Student: The target is a DinB-like domain-containing protein, and the site is a mostly helical surface where hydrophobic side chains lie among polar and acidic ones. How does a nanobody cover the greasy parts while leaving the polar groups with partners?

Target sequence: MKAQLLSTLENARQYTMNVAAAMPADNYAFKPDTATWSFNDLLHHIGYGITWCNENYILRKQADWNPPAVTKDAAATQAYLSECFNILQKSIEKTDTDENIIHGFYATLDHITHHRGQATTYLRCQGVTPPEYTY

Starting nanobody: QVQLQESGGGLVQPGGSLRLSCAASGSITGGNVVGWYRQAPGKQREPVAISAGGLPALYAEPVKGRFTISRDNAQNKVYLQMNSLKPEDTAVYYCWLFNTATFETSWGQGTQVTVSS

Structure prediction before any mutation:
């Protein structure tokens, strides 16, 4: 079961990073509405959400919601997002699979999928066709 | 909370087949993850097969290639096709549903599967 979880996570990482890379760096500050996150903030939120879910659901800590400072640099945000996926991958590799790991994993994937879907809409607002969604 | 009811358990000889069914009182789509767990005598309940929409099914290593999870989303039913059954597959099998948005879990009452000559 662990190898299957890791394969599913890698597919999610690849598509998420492709979506992030498809937005031109100069467009990372884009907001569809003044009350929404920028594209940069949305990607940072996806990344932090992965680490928070890892701490609380996979590692079973009671970590507070305390995201790091958001960088305004597209490359730094992509590097942060990739590192958040690495952290989750390592936690799954070193942890025995049980019901809590399954709950945490699928809750984390749901959070990634939800906000990644928003990110593809941001791409379309900027005239960018999103990468092909892979099942 | 969604109610789950299993059926299709029973006594079967080694190498035989069974198909388990689970009827859900509500939707099994959306943010819902569905599957089958089992509990053998003196052991902890363990995951067997898991299905989430848009993702490959997950299988426990001992059942991979022998068991197949499937679903009928329109009728809110989940199935487990169990082939090439072995004595070590003897357990109570539970239908399971997890809502990723509410973090709520639903369990069926279980159906006994016994693999013995």
């Amino acid at each position: 079961m662990k190898a299957q979880l890791l394969s599913t996570l890698e597919n999610a990482r690849q598509y998420t990073m492709n979506v992030a890379a498809a937005m031109p760096a100069d467009n990372y500050a884009f907001k569809p509405d003044t009350a929404t996150w920028s594209f940069n903030d949305l990607l940072h939120h996806i990344g932090y959400g992965i680490t928070w879910c890892n701490e609380n659901y996979i590692l079973r800590k009671q970590a507070d919601w305390n995201p790091p400072a958001v960088t305004k640099d597209a490359a730094a945000t992509q590097a942060y997002l990739s590192e958040c996926f690495n952290i989750l991958q390592k936690s799954i590799e070193k942890t025995d699979t049980d019901e809590n790991i399954i709950h945490g994993f699928y809750a984390t994937l749901d959070h990634i999928t939800h906000h990644r879907g928003q990110a593809t809409t941001y791409l379309r607002c900027q005239g960018v066709t999103p990468p092909e969604y892979t099942y | 909370q969604v109610q789950l009811q299993e059926s299709g358990g029973g006594l079967v000889q080694p190498g035989g087949s069974l198909r388990l069914s689970c009827a859900a009182s509500g939707s099994i789509t959306g943010g819902n993850v569905v599957g089958w767990y089992r509990q053998a005598p003196g052991k902890q309940r363990e995951p067997v097969a898991i299905s989430a929409g848009g993702l490959p099914a997950l299988y426990a290593e001992p059942v991979k290639g022998r068991f197949t999870i499937s679903r009928d989303n329109a009728q809110n039913k989940v199935y487990l096709q169990m082939n090439s059954l072995k004595p070590e597959d003897t357990a109570v099998y539970y239908c399971w549903l997890f809502n990723t948005a509410t973090f709520e879990t639903s369990w069926g009452q279980g159906t006994q599967v016994t693999v013995s000559s």

Tutor: We can reason from models, but every structure and binding outcome here is computed, not measured. Numbering runs sequentially along each chain, without an antibody scheme. Each variant builds on the current lead, initially the starting nanobody.

Student: Suppose I claim that p.Tyr59Leu/p.Phe103Met/p.Thr105Val is a better binder. Agree or disagree?

Tutor: Disagree; it is predicted to bind far worse. Framework Tyr59 normally hydrogen-bonds through its backbone to target Gln4. In CDR3, Phe103 rests against target Tyr57, His103 and Ala107, while Thr105 touches and hydrogen-bonds to that histidine. The variant has no reliable bound arrangement, and the blame cannot be divided among its edits.

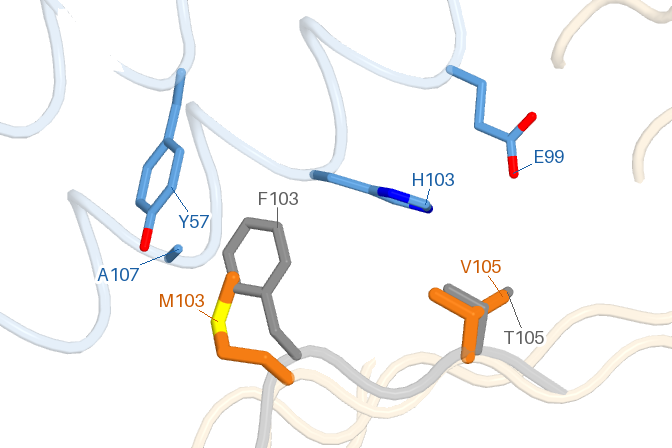
The p.Phe103Met/p.Thr105Val edits, with old side chains gray, new ones orange, and target Tyr57, Glu99, His103 and Ala107 blue. Only one of the repeated predictions is pictured each time, with dashes for its possible hydrogen bonds; the discussion ignores those that don't recur across predictions.

Student: What happens to binding with p.Thr105Ser alone?

Tutor: It likely falls sharply, and the predicted complex becomes uncertain. Serine keeps a hydroxyl that could bond to target His103 but lacks threonine's methyl group. It may be too small or mobile to sit steadily against the ring.

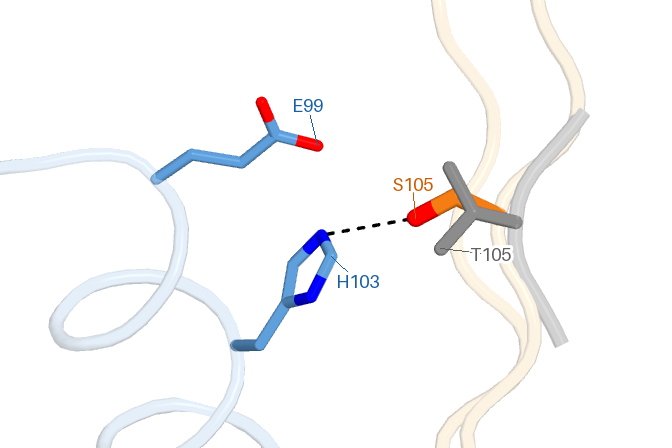
The p.Thr105Ser edit beside target Glu99 and His103.

Student: How would you characterise the outcome of p.Gly54Asp/p.Phe98Tyr/p.Thr100Gln?

Tutor: Severely impaired binding is predicted, with no dependable docking. In the current lead, CDR2 Gly54 grazes target Tyr135 and CDR3 Phe98 meets target His103. Binder Thr100 fits against target Tyr106, Ala107 and Asp110, hydrogen-bonding to the aspartate. Each replacement is larger, so crowding is plausible, though its source is unresolved.

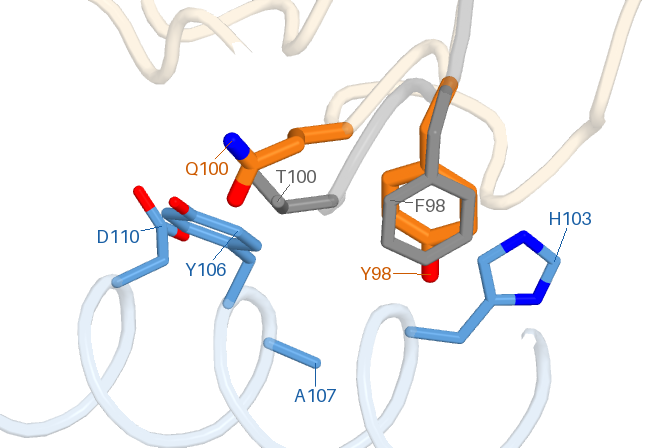
The p.Phe98Tyr/p.Thr100Gln edits laid onto the earlier pose, with target His103, Tyr106, Ala107 and Asp110.

Student: Gain, loss or no change from p.Leu58Ala?

Tutor: A predicted gain, making this the current lead. CDR2 Leu58 contacts target Met1, Gln4, Leu5 and Tyr106, whereas alanine reaches only Met1. Binder Ile50 now also meets that methionine, and binder Tyr37 leaves target Glu99. Perhaps the smaller side chain lets its neighbours settle more comfortably; touching more residues need not mean fitting better.

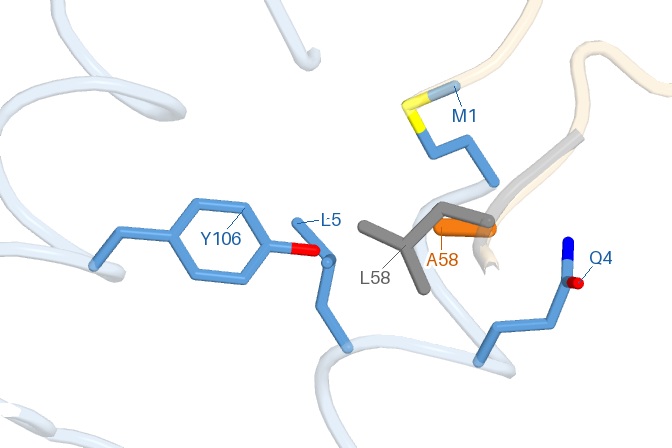
The p.Leu58Ala edit with target Met1, Gln4, Leu5 and Tyr106.

Student: Does p.Tyr59Arg damage binding?

Tutor: It does; predicted binding suffers. The backbone hydrogen bond to target Gln4 survives, so the contacts don't explain the loss. Tyrosine may help support the nanobody's own framework.

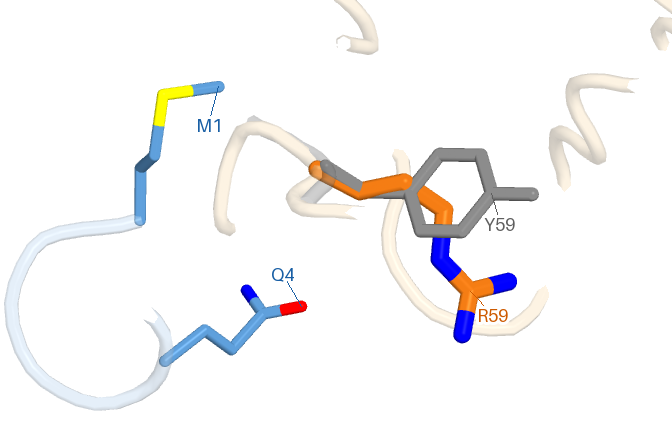
The p.Tyr59Arg edit near target Met1 and Gln4.

Student: My claim is that p.Leu55Val beats the current lead. Do you agree?

Tutor: I agree; it binds better in the model and is carried forward. CDR2 Leu55 lies against target Thr8 and Tyr106. Valine keeps Thr8 and exchanges the tyrosine for target Leu109. Its short, branched hydrocarbon may fit this patch between helices more neatly.

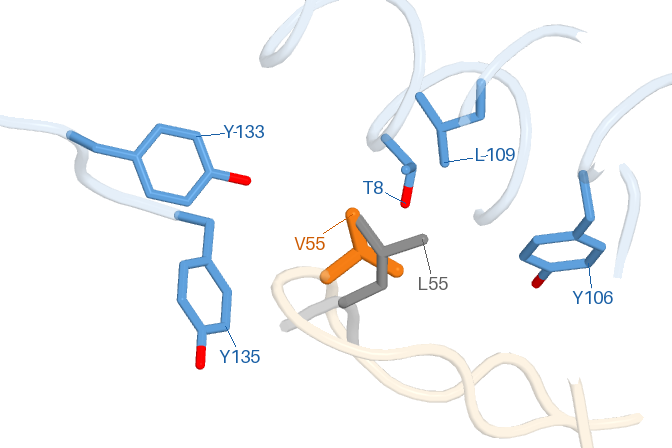
The p.Leu55Val edit with target Thr8, Tyr106, Leu109, Tyr133 and Tyr135.

Student: What does p.Ile50Leu do to binding?

Tutor: It is expected to stay about level. Either isomer at this CDR2 position contacts target Met1, Ile102 and Tyr106, suggesting that this hydrophobic patch tolerates a shift in branching. The current lead keeps isoleucine.

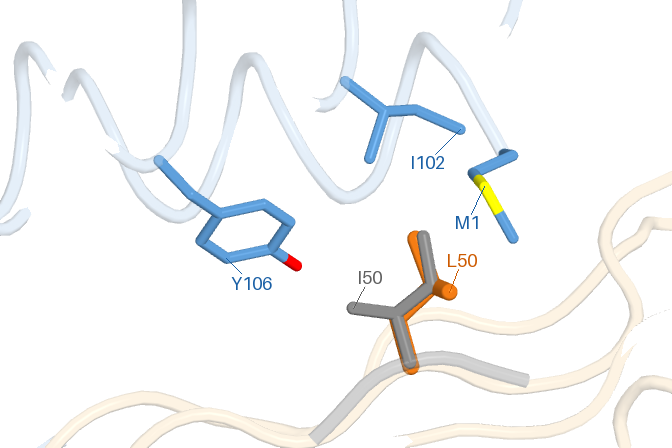
The p.Ile50Leu edit beside target Met1, Ile102 and Tyr106.

Student: Characterise the outcome of p.Tyr59Asn.

Tutor: Impaired binding, by prediction. Asparagine retains the backbone hydrogen bond to target Gln4 and even adds one between its backbone and that of target Met1. As with arginine, the contacts leave the loss unexplained, hinting that the tyrosine ring has an indirect role.

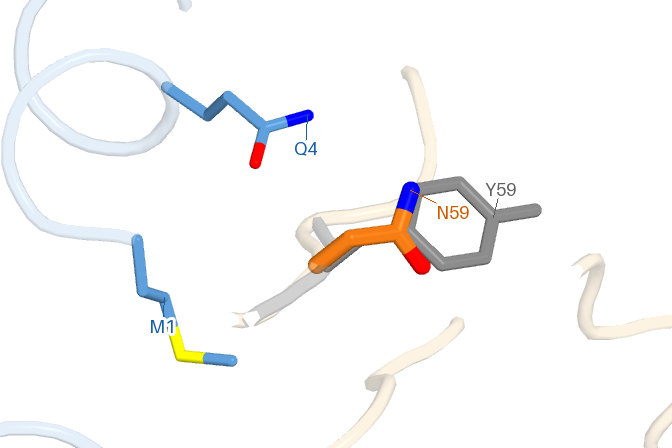
The p.Tyr59Asn edit near target Met1 and Gln4.

Student: Is p.Gly53Val/p.Gly54Ala/p.Thr105Asn a gain, a loss or no change?

Tutor: A computed gain, and all three edits enter the current lead. In CDR2, position 53 has no lasting target contact before or after, while Ala54 keeps the backbone hydrogen bond to target Tyr133 and adds packing against target Tyr135. Binder Asn105 preserves the hydrogen bond to target His103, though framework Trp107 loses touch with target Glu99. The added methyl might help, as might a stiffer loop with fewer glycines, but no edit earns the credit alone.

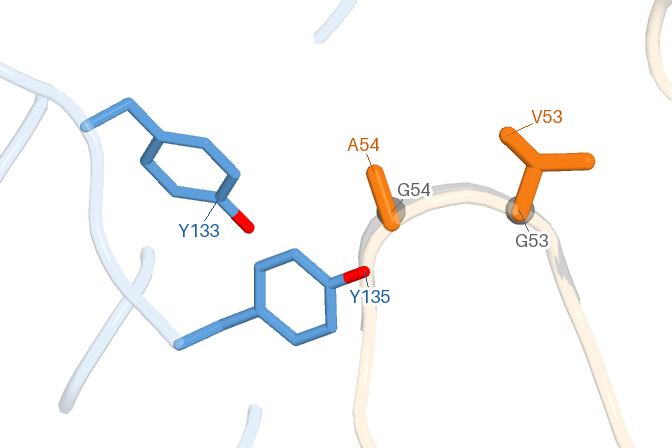
The p.Gly53Val/p.Gly54Ala edits with target Tyr133 and Tyr135.

Student: Assess whether p.Gly31Tyr/p.Val55Tyr/p.Asn105Asp damages binding.

Tutor: It does; modelled binding weakens. CDR1 Gly31 skims target Asp110, and its replacement finds no steady partner. Binder Tyr55 keeps valine's contacts with target Thr8 and Leu109 and adds a hydrogen bond to target Thr113. Binder Asp105 still bonds to target His103 and also presses against it.

Elsewhere, binder Pro47, Tyr59 and Trp107 gain contacts with target Thr97, Met1 and Glu99, respectively. However, binder Ala54 loses its bond to target Tyr133, and binder Pro56 leaves target Tyr135. Losing hold of that target loop may outweigh the additions.

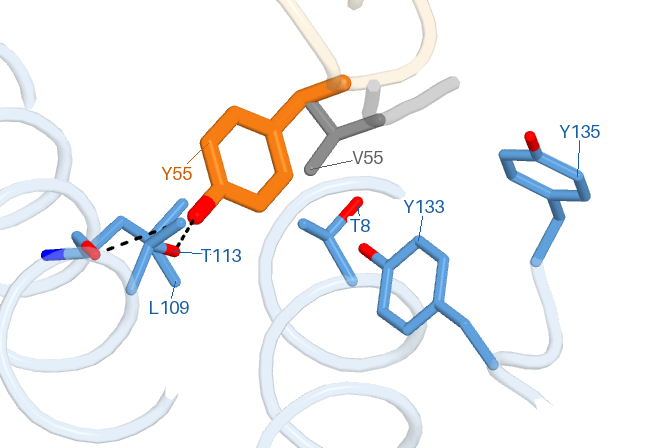
The p.Val55Tyr edit with target Thr8, Leu109, Thr113, Tyr133 and Tyr135.

Student: Agree or disagree that p.Val33Ala/p.Ala58Ser/p.Phe103Tyr improves on the current lead?

Tutor: Disagree; predicted binding is much worse, with no trustworthy placement. The edits shorten CDR1 Val33, which touches target Tyr106, and add hydroxyls where binder Ala58 meets target Met1 and binder Phe103 meets target Tyr57, His103 and Ala107. Lost packing or unpartnered polar groups could each be costly.

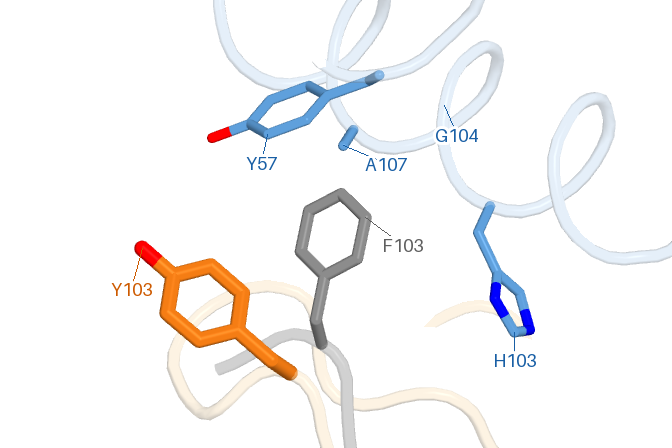
The p.Phe103Tyr edit laid onto the earlier pose, with target Tyr57, His103, Gly104 and Ala107.

Student: What happens to binding in the p.Ala57Asp variant?

Tutor: It is predicted to go down. Both residues at this CDR2 position only brush target Gln4, so the contacts offer no explanation. Even a peripheral position can apparently matter.

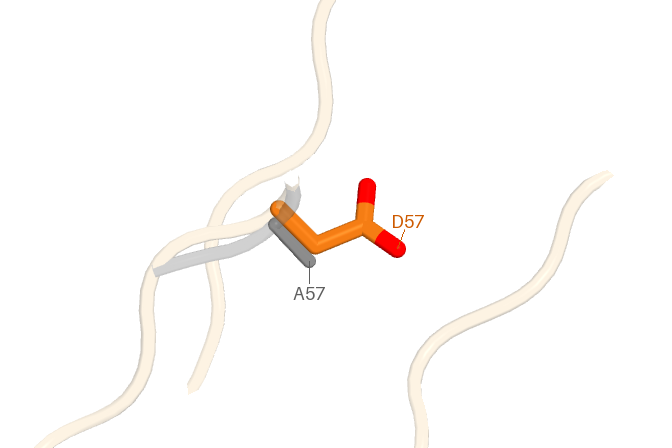
The p.Ala57Asp edit, with no target residue close enough to draw.

Student: How would you describe binding after p.Thr100Lys?

Tutor: Greatly impaired in the prediction, which finds no convincing complex. Lysine might seem a natural partner for target Asp110, but threonine already hydrogen-bonds to it while nestling against target Tyr106 and Ala107. A long, charged chain probably cannot reproduce that compact fit.

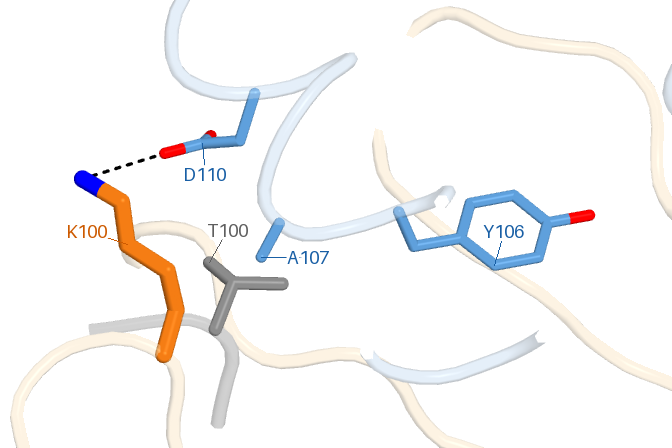
The p.Thr100Lys edit beside target Tyr106, Ala107 and Asp110.

Student: Gain, loss or no change from p.Tyr59Ile/p.Phe98Asn/p.Asn105Ser?

Tutor: A large predicted loss, leaving the new contacts uncertain. Binder Phe98 and Asn105 both engage target His103, so the variant alters that ring's packing and hydrogen bonding together. It also replaces binder Tyr59, whose backbone bonds to target Gln4. Earlier single edits make positions 59 and 105 suspects, without clearing 98.

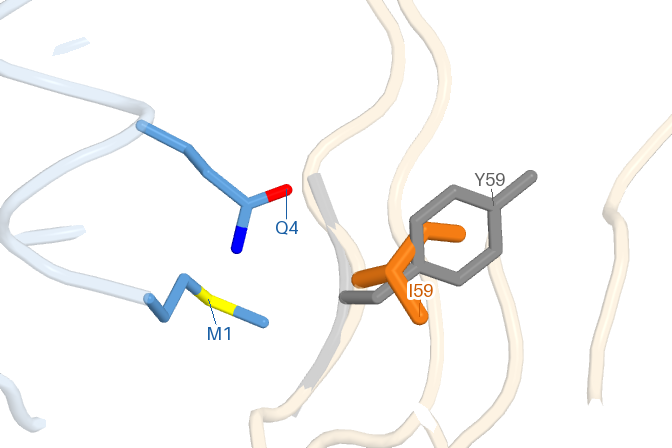
The p.Tyr59Ile edit laid onto the earlier pose, with target Met1 and Gln4.

Student: Is p.Phe103Asp damaging to binding?

Tutor: It is; computed binding suffers badly, and no clear binding mode remains. The phenyl ring spanning target Tyr57, His103 and Ala107 gives way to a short carboxylate. That probably sacrifices hydrophobic coverage and puts a charge where shedding water is costly.

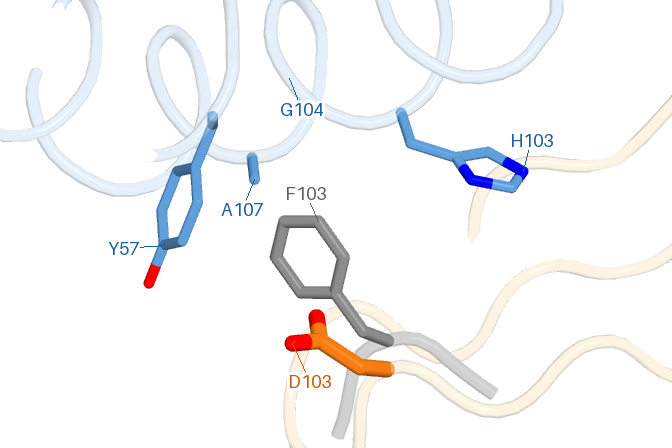
The p.Phe103Asp edit laid onto the earlier pose, with target Tyr57, His103, Gly104 and Ala107.

Student: Suppose I call p.Ala57Tyr/p.Trp96Glu/p.Phe98Glu a better binder. Would you agree?

Tutor: No; it is expected to bind far worse and cannot be placed reliably. CDR3 Trp96 and Phe98 cover target Ile102 and His103, respectively. Glutamates remove those aromatic surfaces and bring negative charge toward a helix already bearing target Glu99 and Asp110. That seems unfavorable, although enlarging binder Ala57 beside target Gln4 could also contribute.

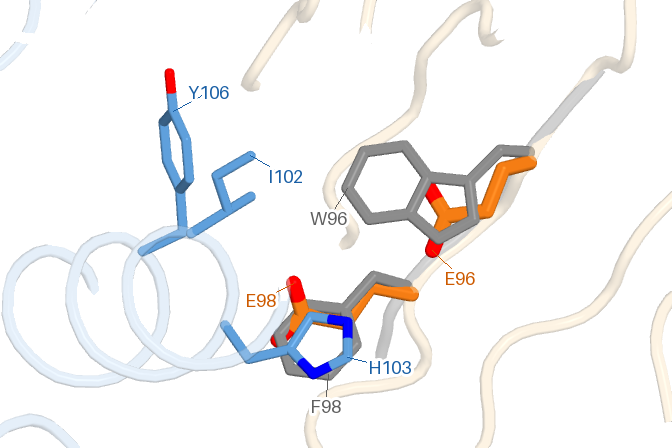
The p.Trp96Glu/p.Phe98Glu edits laid onto the earlier pose, with target Ile102, His103 and Tyr106.

Student: Where does binding go with p.Val33Gly/p.Ile50Tyr/p.Phe103Arg?

Tutor: Steeply down in the model, with no credible bound geometry. Glycine removes the binder side chain at 33 that meets target Tyr106. Tyrosine adds bulk where binder Ile50 fits against target Met1, Ile102 and Tyr106, and arginine puts charge in place of the ring against target Tyr57, His103 and Ala107. Any of these could disrupt packing.

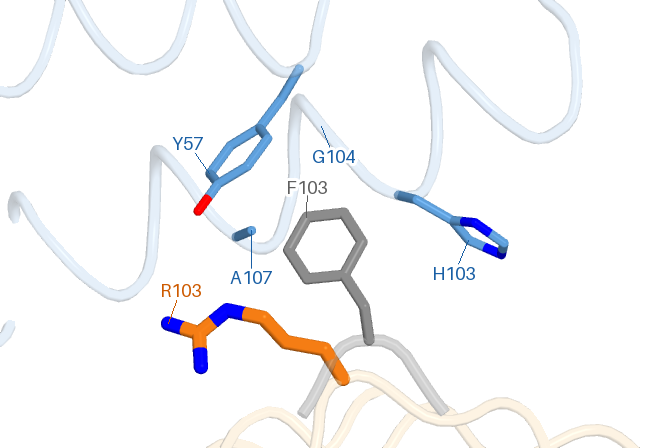
The p.Phe103Arg edit laid onto the earlier pose, with target Tyr57, His103, Gly104 and Ala107.

Student: Characterise the binding outcome of p.Pro56Tyr.

Tutor: Heavily impaired binding is predicted, and the nanobody's position becomes doubtful. CDR2 Pro56 lies against target Tyr135. Proline also restricts the backbone, so a bulky, more flexible tyrosine may spoil both that contact and the loop's shape.

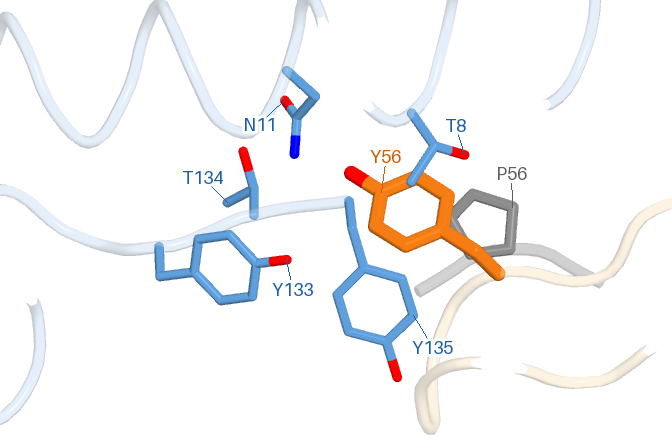
The p.Pro56Tyr edit laid onto the earlier pose, with target Thr8, Asn11, Tyr133, Thr134 and Tyr135.

Student: Which design comes out best overall?

Tutor: The one carrying p.Gly53Val/p.Gly54Ala/p.Leu55Val/p.Leu58Ala/p.Thr105Asn. It is predicted to bind far better than the starting nanobody, with a confidently modelled interface.

Final sequence: QVQLQESGGGLVQPGGSLRLSCAASGSITGGNVVGWYRQAPGKQREPVAISAVAVPAAYAEPVKGRFTISRDNAQNKVYLQMNSLKPEDTAVYYCWLFNTATFENSWGQGTQVTVSS

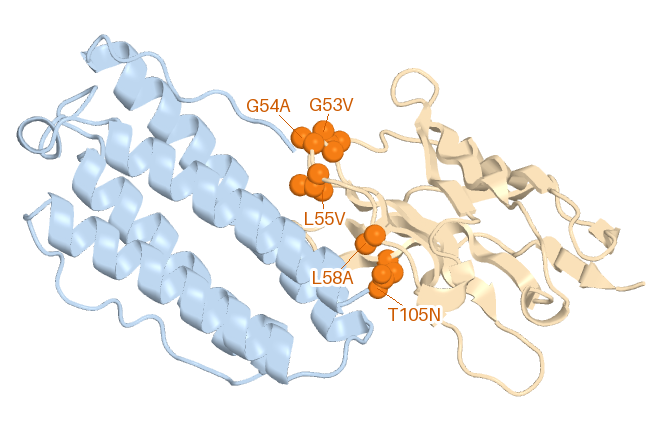
The whole final complex, with the target pale blue, the binder pale orange and side chains that differ from the start as orange spheres.

Student: So what does this target want from a binder?

Tutor: The predictions favor hydrophobic coverage of the target helix bearing Ile102, His103, Tyr106 and Ala107. Binder Val33, Pro47, Ile50 and Ala52 supply aliphatic surfaces, with leucine tolerated at 50, while Trp96, Phe98 and Phe103 supply aromatic ones. Compact polar partners complete the fit: binder Thr100 for target Asp110, and asparagine or threonine at binder 105 for target His103. In the final model, framework Arg45 also forms a salt bridge with target Glu99.

Around CDR2, they favor small nonpolar side chains: Ala58 against target Met1, Val55 against target Thr8 and Leu109, and Ala54 and Pro56 along the target loop bearing Tyr133 and Tyr135. Binder Tyr59 is best kept, even though its bond to target Gln4 uses the backbone.

They disfavor serine at binder 105, lysine at 100, aspartate at 57 or 103, and tyrosine at 56. Replacing the aromatics at 96 and 98 also looks risky, though that evidence comes only from combined edits. Overall, the predictions reward a close fit more than an extra contact.